The target is a bacterial cupin domain-containing protein with this sequence: MGDARQWRRTLNAEQIAMLDARDYGGLKLKLDGILGAGEQHKRGVLLDTMYAFLPKEPEAKVFMFHAEIAPLGYTNWHRHNGATFFVCTQGLFEAHFEEGTLVSAKAGDVYSEPIGKFHRGHNPHPELAYTCIGLCLTSPHLEHITSVAERPW

The starting design is a 92-residue minibinder: SLDIESYDFSSAEDRELLEKMQDLLDEVVEFFKSDFLKNRSDVSIYQVQLEFIFRRDDDGNVSPVPLVVSLELYDPDGDVLFSSNDLKFYFN

In silico complex, binder last:
């Protein structure tokens, strides 16, 4: 059940060929053809937040991500090693820290999590998945996240 | 939250680049949702991410340097089902 490699064994030949080819050029070429107006306001807020905090140094490392947590689900235990900002696009979110729930969010909220503090994310909604778009900005020499297998306190 | 009207945004080119990054992320998410995640009831959490190195040149212009794409899937207990380390590489 939890074997991470089991998922790869069900890929079809086209999916395997795309992985083997590592064809990110093809992914870029779809850019103009896919985007409608979508979540325009939420995207605008995220982009403007990123502008406000983008480092002024010669180099910066930026991670831009989409994440989804099933109803009542939890993330692993982790910490962010750089400034991390989120737009909640659906559902509910809580971040559980040693001190308790320090972050709560619902769809439409823009929020951040304290740098360097270990926590676990949780979707307390019993039926609706939590989704977000986020950014983590850090120095080029740091991993953006540190994960641990067990509660670190 | 930040008040967008109170900040000076430096260039339309930087904003356009960041919008293209977000649009590319949406494209990759749709690719994985349609091709890898369809009918996967054993996946509780997933994350798709793009990694960029932004470099400022001597004139202060910002450009992205290599794009890395990754995917991570987790079960309900938070154990890793799949990590896409094989998908990470740089574009020219």
């Amino acid at each position: 059940m939890g074997d991470a490699r089991q998922w790869r064994r069900t890929l079809n030949a086209e999916q395997i060929a795309m992985l083997d080819a590592r064809d990110y050029g093809g992914l870029k070429l779809k850019l103009d053809g896919i985007l409608g107006a979508g979540e325009q306001h939420k995207r605008g807020v995220l982009l403007d937040t990123m502008y406000a905090f983008l480092p002024k140094e010669p180099e910066a490392k930026v991670f831009m991500f989409h994440a989804e947590i099933a109803p009542l689900g939890y993330t692993n235990w982790h910490r962010h090693n750089g400034a991390t900002f989120f737009v909640c696009t659906q559902g509910l979110f809580e971040a559980h820290f040693e001190e308790g729930t320090l972050v709560s969010a619902k769809a439409g909220d823009v929020y951040s999590e304290p740098i360097g503090k270990f926590h676990r994310g949780h979707n307390p909604h019993p039926e609706l998945a939590y989704t977000c778009i986020g950014l983590c900005l850090t120095s080029p020499h740091l991993e953006h996240i540190t994960s641990v297998a067990e509660r670190p306190w | 939250s930040l008040d967008i009207e109170s900040y000076d945004f430096s260039s339309a080119e930087d904003r356009e680049l960041l919008e293209k990054m977000q649009d590319l992320l949406d494209e990759v998410v749709e690719f994985f949702k349609s091709d890898f995640l369809k009918n996967r009831s054993d996946v509780s959490i997933y994350q798709v991410q793009l990694e960029f190195i932004f470099r400022r040149d001597d004139d202060g212009n910002v450009s992205p340097v290599p794009l890395v794409v990754s995917l991570e899937l987790y079960d309900p207990d938070g154990d890793v089902l799949f990590s896409s380390n094989d998908l990470k590489f740089y574009f020219n």

The site includes a target strand running from Glu59 to Ile69, the loop beyond it, and nearby helices bearing Leu27, Arg43, Leu47 and Tyr51. Every structure and outcome here is a computed prediction, untested by experiment. The starting design has no reliably placed complex. Each step makes swaps in the binder and is compared with the working design, the best so far.

## Step 1: strands 2 and 4

Is the Leu73Ala/Phe89Tyr variant predicted to bind more strongly? Yes, and it becomes the working design. Neither new side chain holds a steady contact with the target, so the interface does not explain the gain. The effect may come through the binder's own fold.

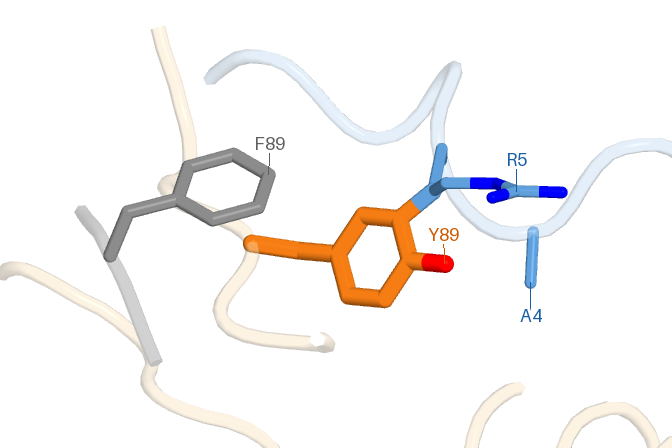
Phe89Tyr by target Ala4 and Arg5, with the old binder overlaid on the new pose; in close-ups the old side chain is gray, the new one orange and target residues blue. In every panel, a dashed line is a polar contact in that particular model; only those that persist from model to model count as bonds in the text.

## Step 2: position 45

Does predicted binding go down after Ile45Tyr? No, it rises sharply, and the swap is kept. On the binder's first strand, both isoleucine and tyrosine rest against target Ile69 and Thr75. The broad aromatic ring probably covers this patch more fully, although the binder also shifts position.

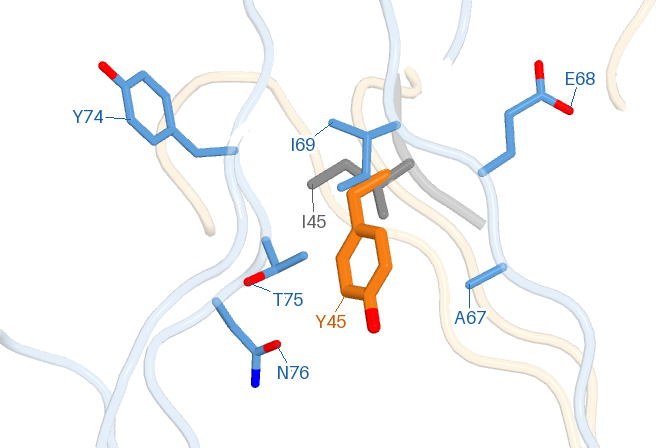
Ile45Tyr among target Glu68, Ile69, Tyr74 and Thr75.

## Step 3: the opening loop

What happens to predicted binding with Glu5Leu? It stays about level, so the swap is dropped. Neither side chain makes a lasting contact from this loop. As the pose moves, binder Ile4 leaves target Phe53 and binder Asp26 loses its salt bridge to target Arg43, suggesting that these contacts are dispensable.

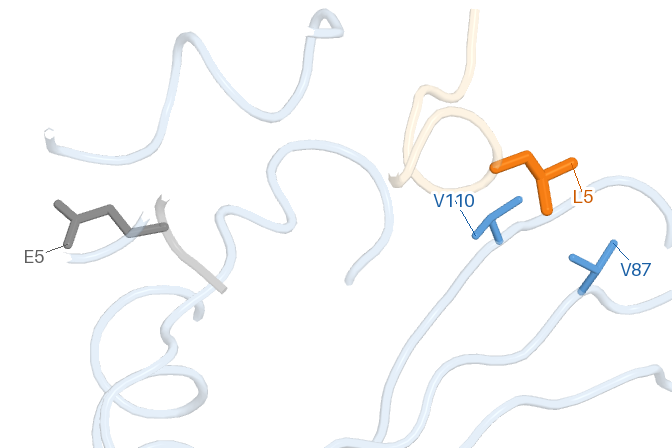
Glu5Leu with target Val87 and Val110, the old binder overlaid on the new pose.

## Step 4: an acid and a base

Is Asp26Leu/Arg55Met expected to bind more strongly? No, it appears comparable and is set aside. On the binder's helix, position 26 trades its salt bridge to target Arg43 for packing against Leu31 and Ile133. On the first strand, position 55 gives up its bridge to target Glu59 and merely grazes Pro58. New nonpolar contact may offset the lost charge pairs, or those pairs may be worth little.

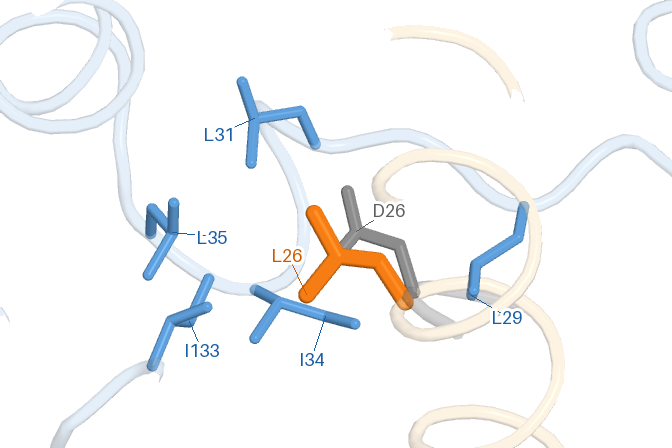
Asp26Leu near target Leu31 and Ile133, the old binder overlaid on the new pose.

## Step 5: positions 19 and 46

Does Glu19Met/Tyr46Pro lower predicted binding? Yes, steeply, and the complex can no longer be placed reliably. In the working design, which stays, binder Glu19 lies against target Leu47. Binder Tyr46 packs against and hydrogen-bonds to target His66 and Glu68, and also pairs with the backbone of Glu68. Proline has neither an aromatic ring nor a backbone NH and fits strands poorly, making it the likelier cause.

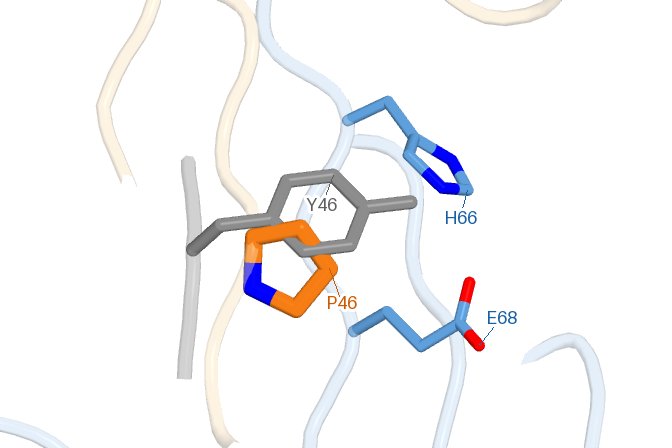
Tyr46Pro beside target His66 and Glu68.

## Step 6: along the helix

What does Leu18Arg/Lys33Gln do to modelled binding? It falls a long way, leaving no dependable pose, and both swaps are discarded. Binder Leu18 sits against target Tyr51, whereas binder Lys33 only brushes Glu68. Forcing a charge into the leucine's nonpolar contact is the more plausible problem, though the swaps are not tested apart.

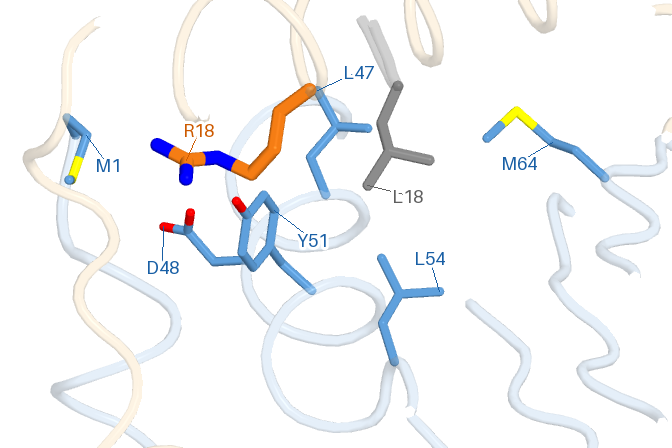
Leu18Arg near target Leu47, Tyr51 and Leu54, the variant overlaid on the earlier pose.

## Step 7: positions 29 and 46

Is Val29Ile/Tyr46Glu predicted to bind more strongly? No, far more weakly, with no trustworthy pose, so it is dropped. Binder Val29 and Tyr46 both lean on target His66. Isoleucine adds only one carbon, while glutamate removes the ring and brings a negative charge beside target Glu68. Since glutamate can still pair backbones, this step and step 5 together suggest that the tyrosine side chain itself matters.

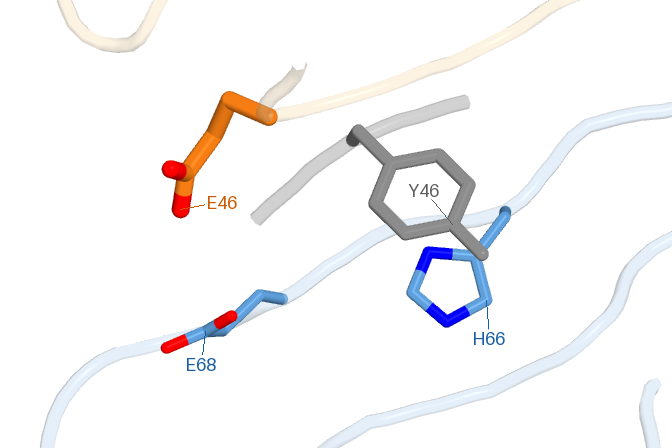
Tyr46Glu beside target His66 and Glu68.

## Step 8: positions 25 and 54

After Leu25Met/Phe54Val, does predicted binding go down? Yes, and the working design stands. Methionine keeps the helix's contact with target Met64 and Phe65. On the strand, valine preserves the backbone bond to target Ala60 and touches Val62. The pose moves and binder Glu19 leaves target Leu47. The contacts give no clear cause, though valine fills much less space than phenylalanine.

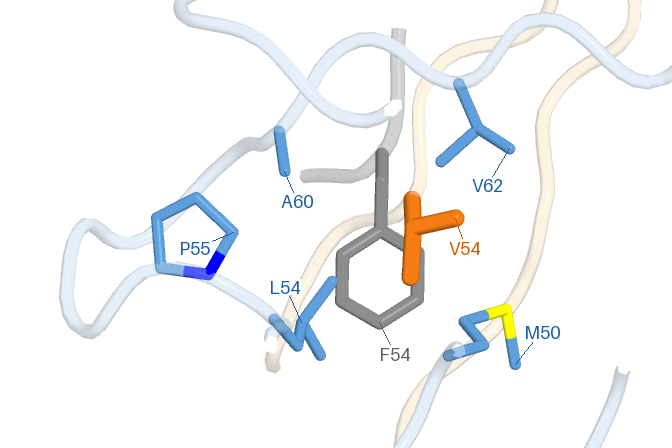
Phe54Val near target Leu54, Ala60 and Val62.

## Step 9: the middle of strand 1

What happens to computed binding with Leu50Tyr/Glu51Val? It drops heavily, and neither swap is kept. Binder position 50 retains its backbone bond to target Met64. Position 51 still touches target Lys61 and Phe63, but valine cannot form the salt bridge to Lys61. The binder's helix also loses contacts with target Arg43, Leu47 and Met64. The bulky tyrosine may displace the helix, and the missing charge may add to the cost.

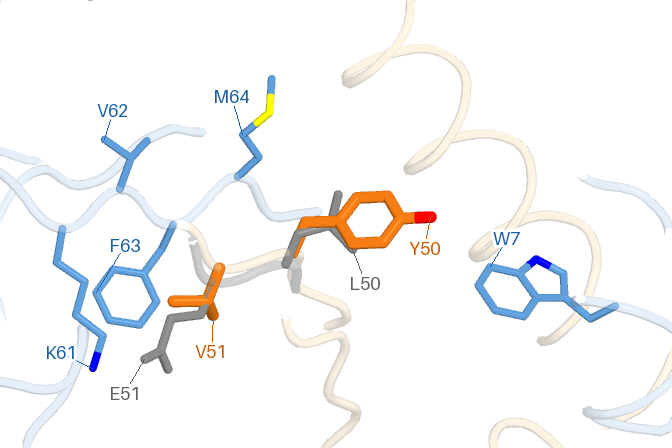
Leu50Tyr/Glu51Val by target Lys61, Phe63 and Met64, the old binder overlaid on the new pose.

## Step 10: helix and loop

Is Gln22Leu/Gly78Ala expected to bind more strongly? Yes, and both swaps are carried forward. Like the glutamine, binder Leu22 lies against target Arg43, Leu47 and Met64, and it adds a hydrogen bond to Arg43 through its backbone. Leucine plausibly suits these largely nonpolar neighbours better than an amide does. In the binder's loop, Ala78 just reaches target Thr75 and Asn76, where glycine made no steady contact, so it may also help.

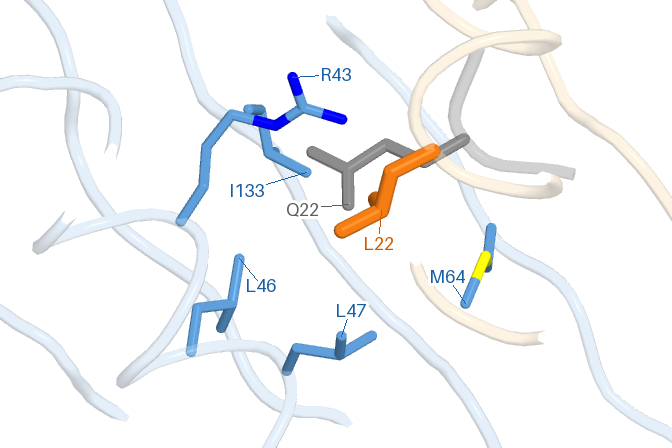
Gln22Leu among target Arg43, Leu47 and Met64.

## Step 11: positions 19 and 25

Does Glu19Ser/Leu25Trp reduce predicted binding? Yes, so it is left behind. The short serine no longer reaches target Leu47. Tryptophan keeps target Met64 and Phe65 and adds His66, but the pose shifts, and target Arg43 loses its bonds to binder Leu22 and Asp23. Touching more residues does not guarantee a better fit, and either swap could be responsible.

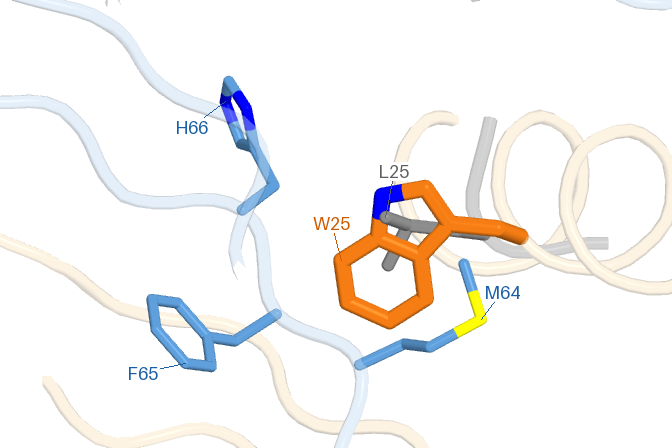
Leu25Trp against target Met64, Phe65 and His66, the old binder overlaid on the new pose.

## Step 12: positions 19 and 45

Where does modelled binding go with Glu19Gln/Tyr45Glu? Sharply down, and the working design is unchanged. Binder Gln19 still touches target Leu47, but Glu45 loses target Ile69 and keeps only Thr75. In the shifted pose, binder Phe52 also leaves target Val62, and a new salt bridge from binder Lys33 to target Glu68 does not make up the loss. Read alongside step 2, this suggests that position 45 benefits from a large ring.

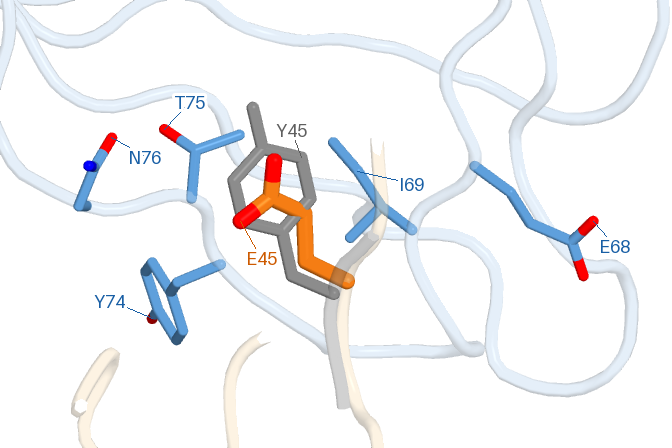
Tyr45Glu near target Glu68, Ile69 and Thr75, the old binder overlaid on the new pose.

## Step 13: positions 50 and 55

Is Leu50Ile/Arg55Val predicted to bind more strongly? Yes, and it becomes the working design. Binder Ile50 keeps the backbone bond to target Met64, while Val55 gives up the salt bridge to Glu59 and makes no steady contact. Both new side chains branch close to the backbone, a shape that favors strands, so they may stiffen this one.

The pose adjusts too. Binder Met21 reaches target Leu54, and binder Gln49 reaches Phe63. Target Arg43 now pairs with binder Glu19 in place of Asp23, and binder Leu22 loses both its bond to Arg43 and its contact with Leu47.

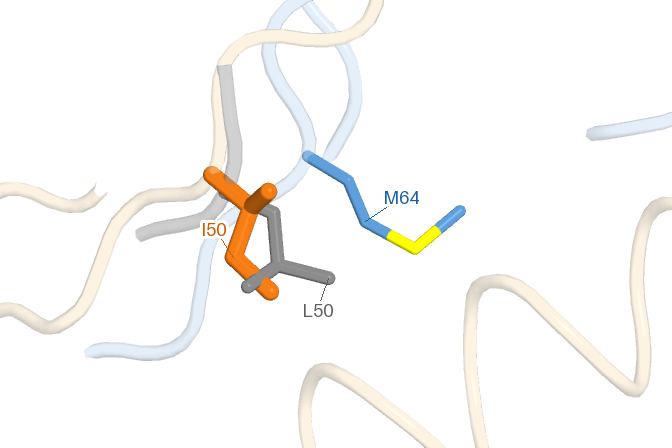
Leu50Ile beside target Met64, the old binder overlaid on the new pose.

## Step 14: positions 4 and 49

Does predicted binding fall after Ile4Val/Gln49Glu? No, it stays about level, and the swaps are not adopted. Binder position 4 has no lasting contact either way. On the strand, Glu49 resembles glutamine in shape, keeping the packing on target Phe63 and Phe65 and the hydrogen bond to His144, which it now also rests against. The bridge from binder Glu19 to target Arg43 disappears at no evident cost.

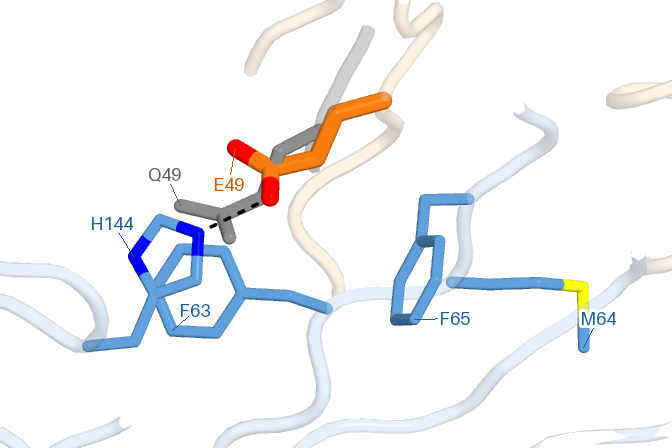
Gln49Glu among target Phe63, Phe65 and His144.

## Step 15: neighbours on strand 1

What is expected of binding with Phe52Glu/Ile53Arg? It decreases, so the pair is dropped. Binder Glu52 keeps the backbone bond to target Val62 but loses the ring's packing against Val62 and Met64. Position 53 moves from target Glu59 to Lys61, putting like charges together. Either could hurt, and binder contacts with target Tyr51, Leu54 and Pro55 vanish as well.

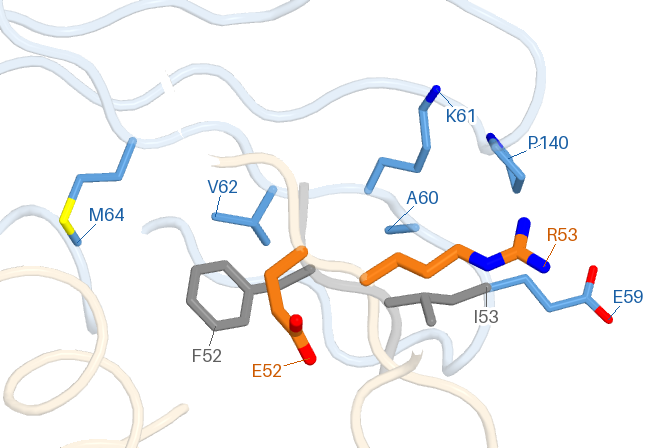
Phe52Glu/Ile53Arg along target Glu59, Lys61, Val62 and Met64.

## Step 16: positions 26 and 87

Is Asp26Asn/Leu87Met predicted to bind more strongly? No, it looks comparable and is not kept. Binder position 26 loses its contact with target Leu27, and position 87, on the fourth strand, has no steady contact before or after. The salt bridge from binder Glu51 to target Lys61 also goes, hinting that its loss alone may not explain step 9.

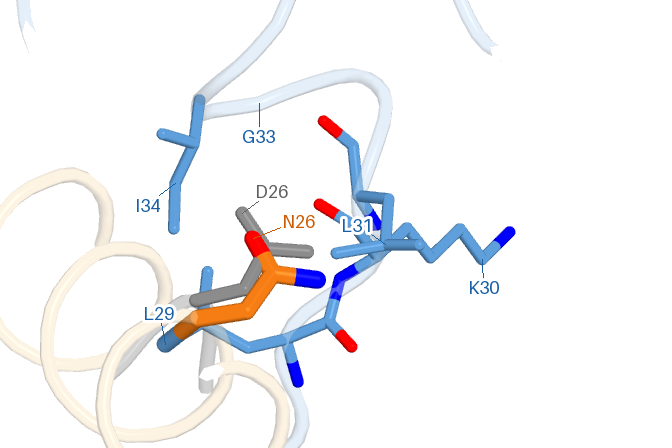
Asp26Asn near target Leu29, Lys30 and Leu31, the old binder overlaid on the new pose.

## Step 17: positions 31 and 50

Does modelled binding go down with Phe31Tyr/Ile50Phe? Yes, by a wide margin, and it is discarded. On the helix, Tyr31 loses the phenylalanine's contact with target Leu11. Binder Phe50 still bonds to the backbone of target Met64, but binder Phe54 loses its backbone bond to Glu59, and contacts with target Leu54 and Phe63 go too. Both rings tried at position 50 accompany large predicted losses, which suggests crowding, though each comes with a second swap.

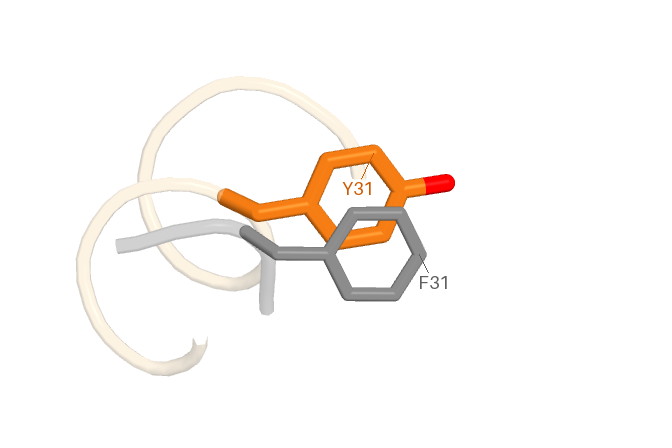
Phe31Tyr with the old binder overlaid on the new pose and no target residue near enough to draw.

## What this target wants

The best design is the one from step 13, carrying Gln22Leu/Ile45Tyr/Leu50Ile/Arg55Val/Leu73Ala/Gly78Ala/Phe89Tyr. It has a confidently modelled interface and is predicted to bind far better than the start.

Its sequence is: SLDIESYDFSSAEDRELLEKMLDLLDEVVEFFKSDFLKNRSDVSYYQVQIEFIFVRDDDGNVSPVPLVVSLEAYDPDADVLFSSNDLKYYFN

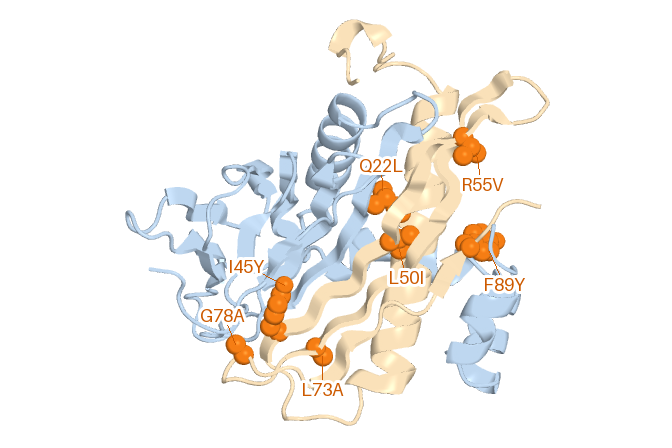
The final complex, with the target pale blue, the binder pale orange and side chains that differ from the start as orange spheres.

The predictions favor a binder strand laid along the target's own, with the backbones of binder residues 44, 46, 48, 50, 52 and 54 bonded to the stretch from target Ala70 back to Glu59. The clearest side-chain preference, shown by a swap made alone, is tyrosine at binder position 45, against target Ile69 and Thr75. Paired swaps support keeping binder Tyr46 by target His66 and Glu68, and Phe52 and Phe54 over the nonpolar surface around target Val62. They also point to compact, branched residues at binder positions 50 and 55.

The binder's helix supplies a second, mostly nonpolar face, where Leu18, Met21, Leu22 and Leu25 cover target Leu47, Tyr51, Leu54, Met64 and Phe65. Salt bridges seem more negotiable, as several come and go without a predicted penalty. Binder Glu19 is still worth keeping, since every variant replacing it fares worse, albeit with another swap alongside.

The predictions argue against proline in the pairing strand, rings at binder position 50, and charges in place of the packing side chains at 18, 45, 46 and 52.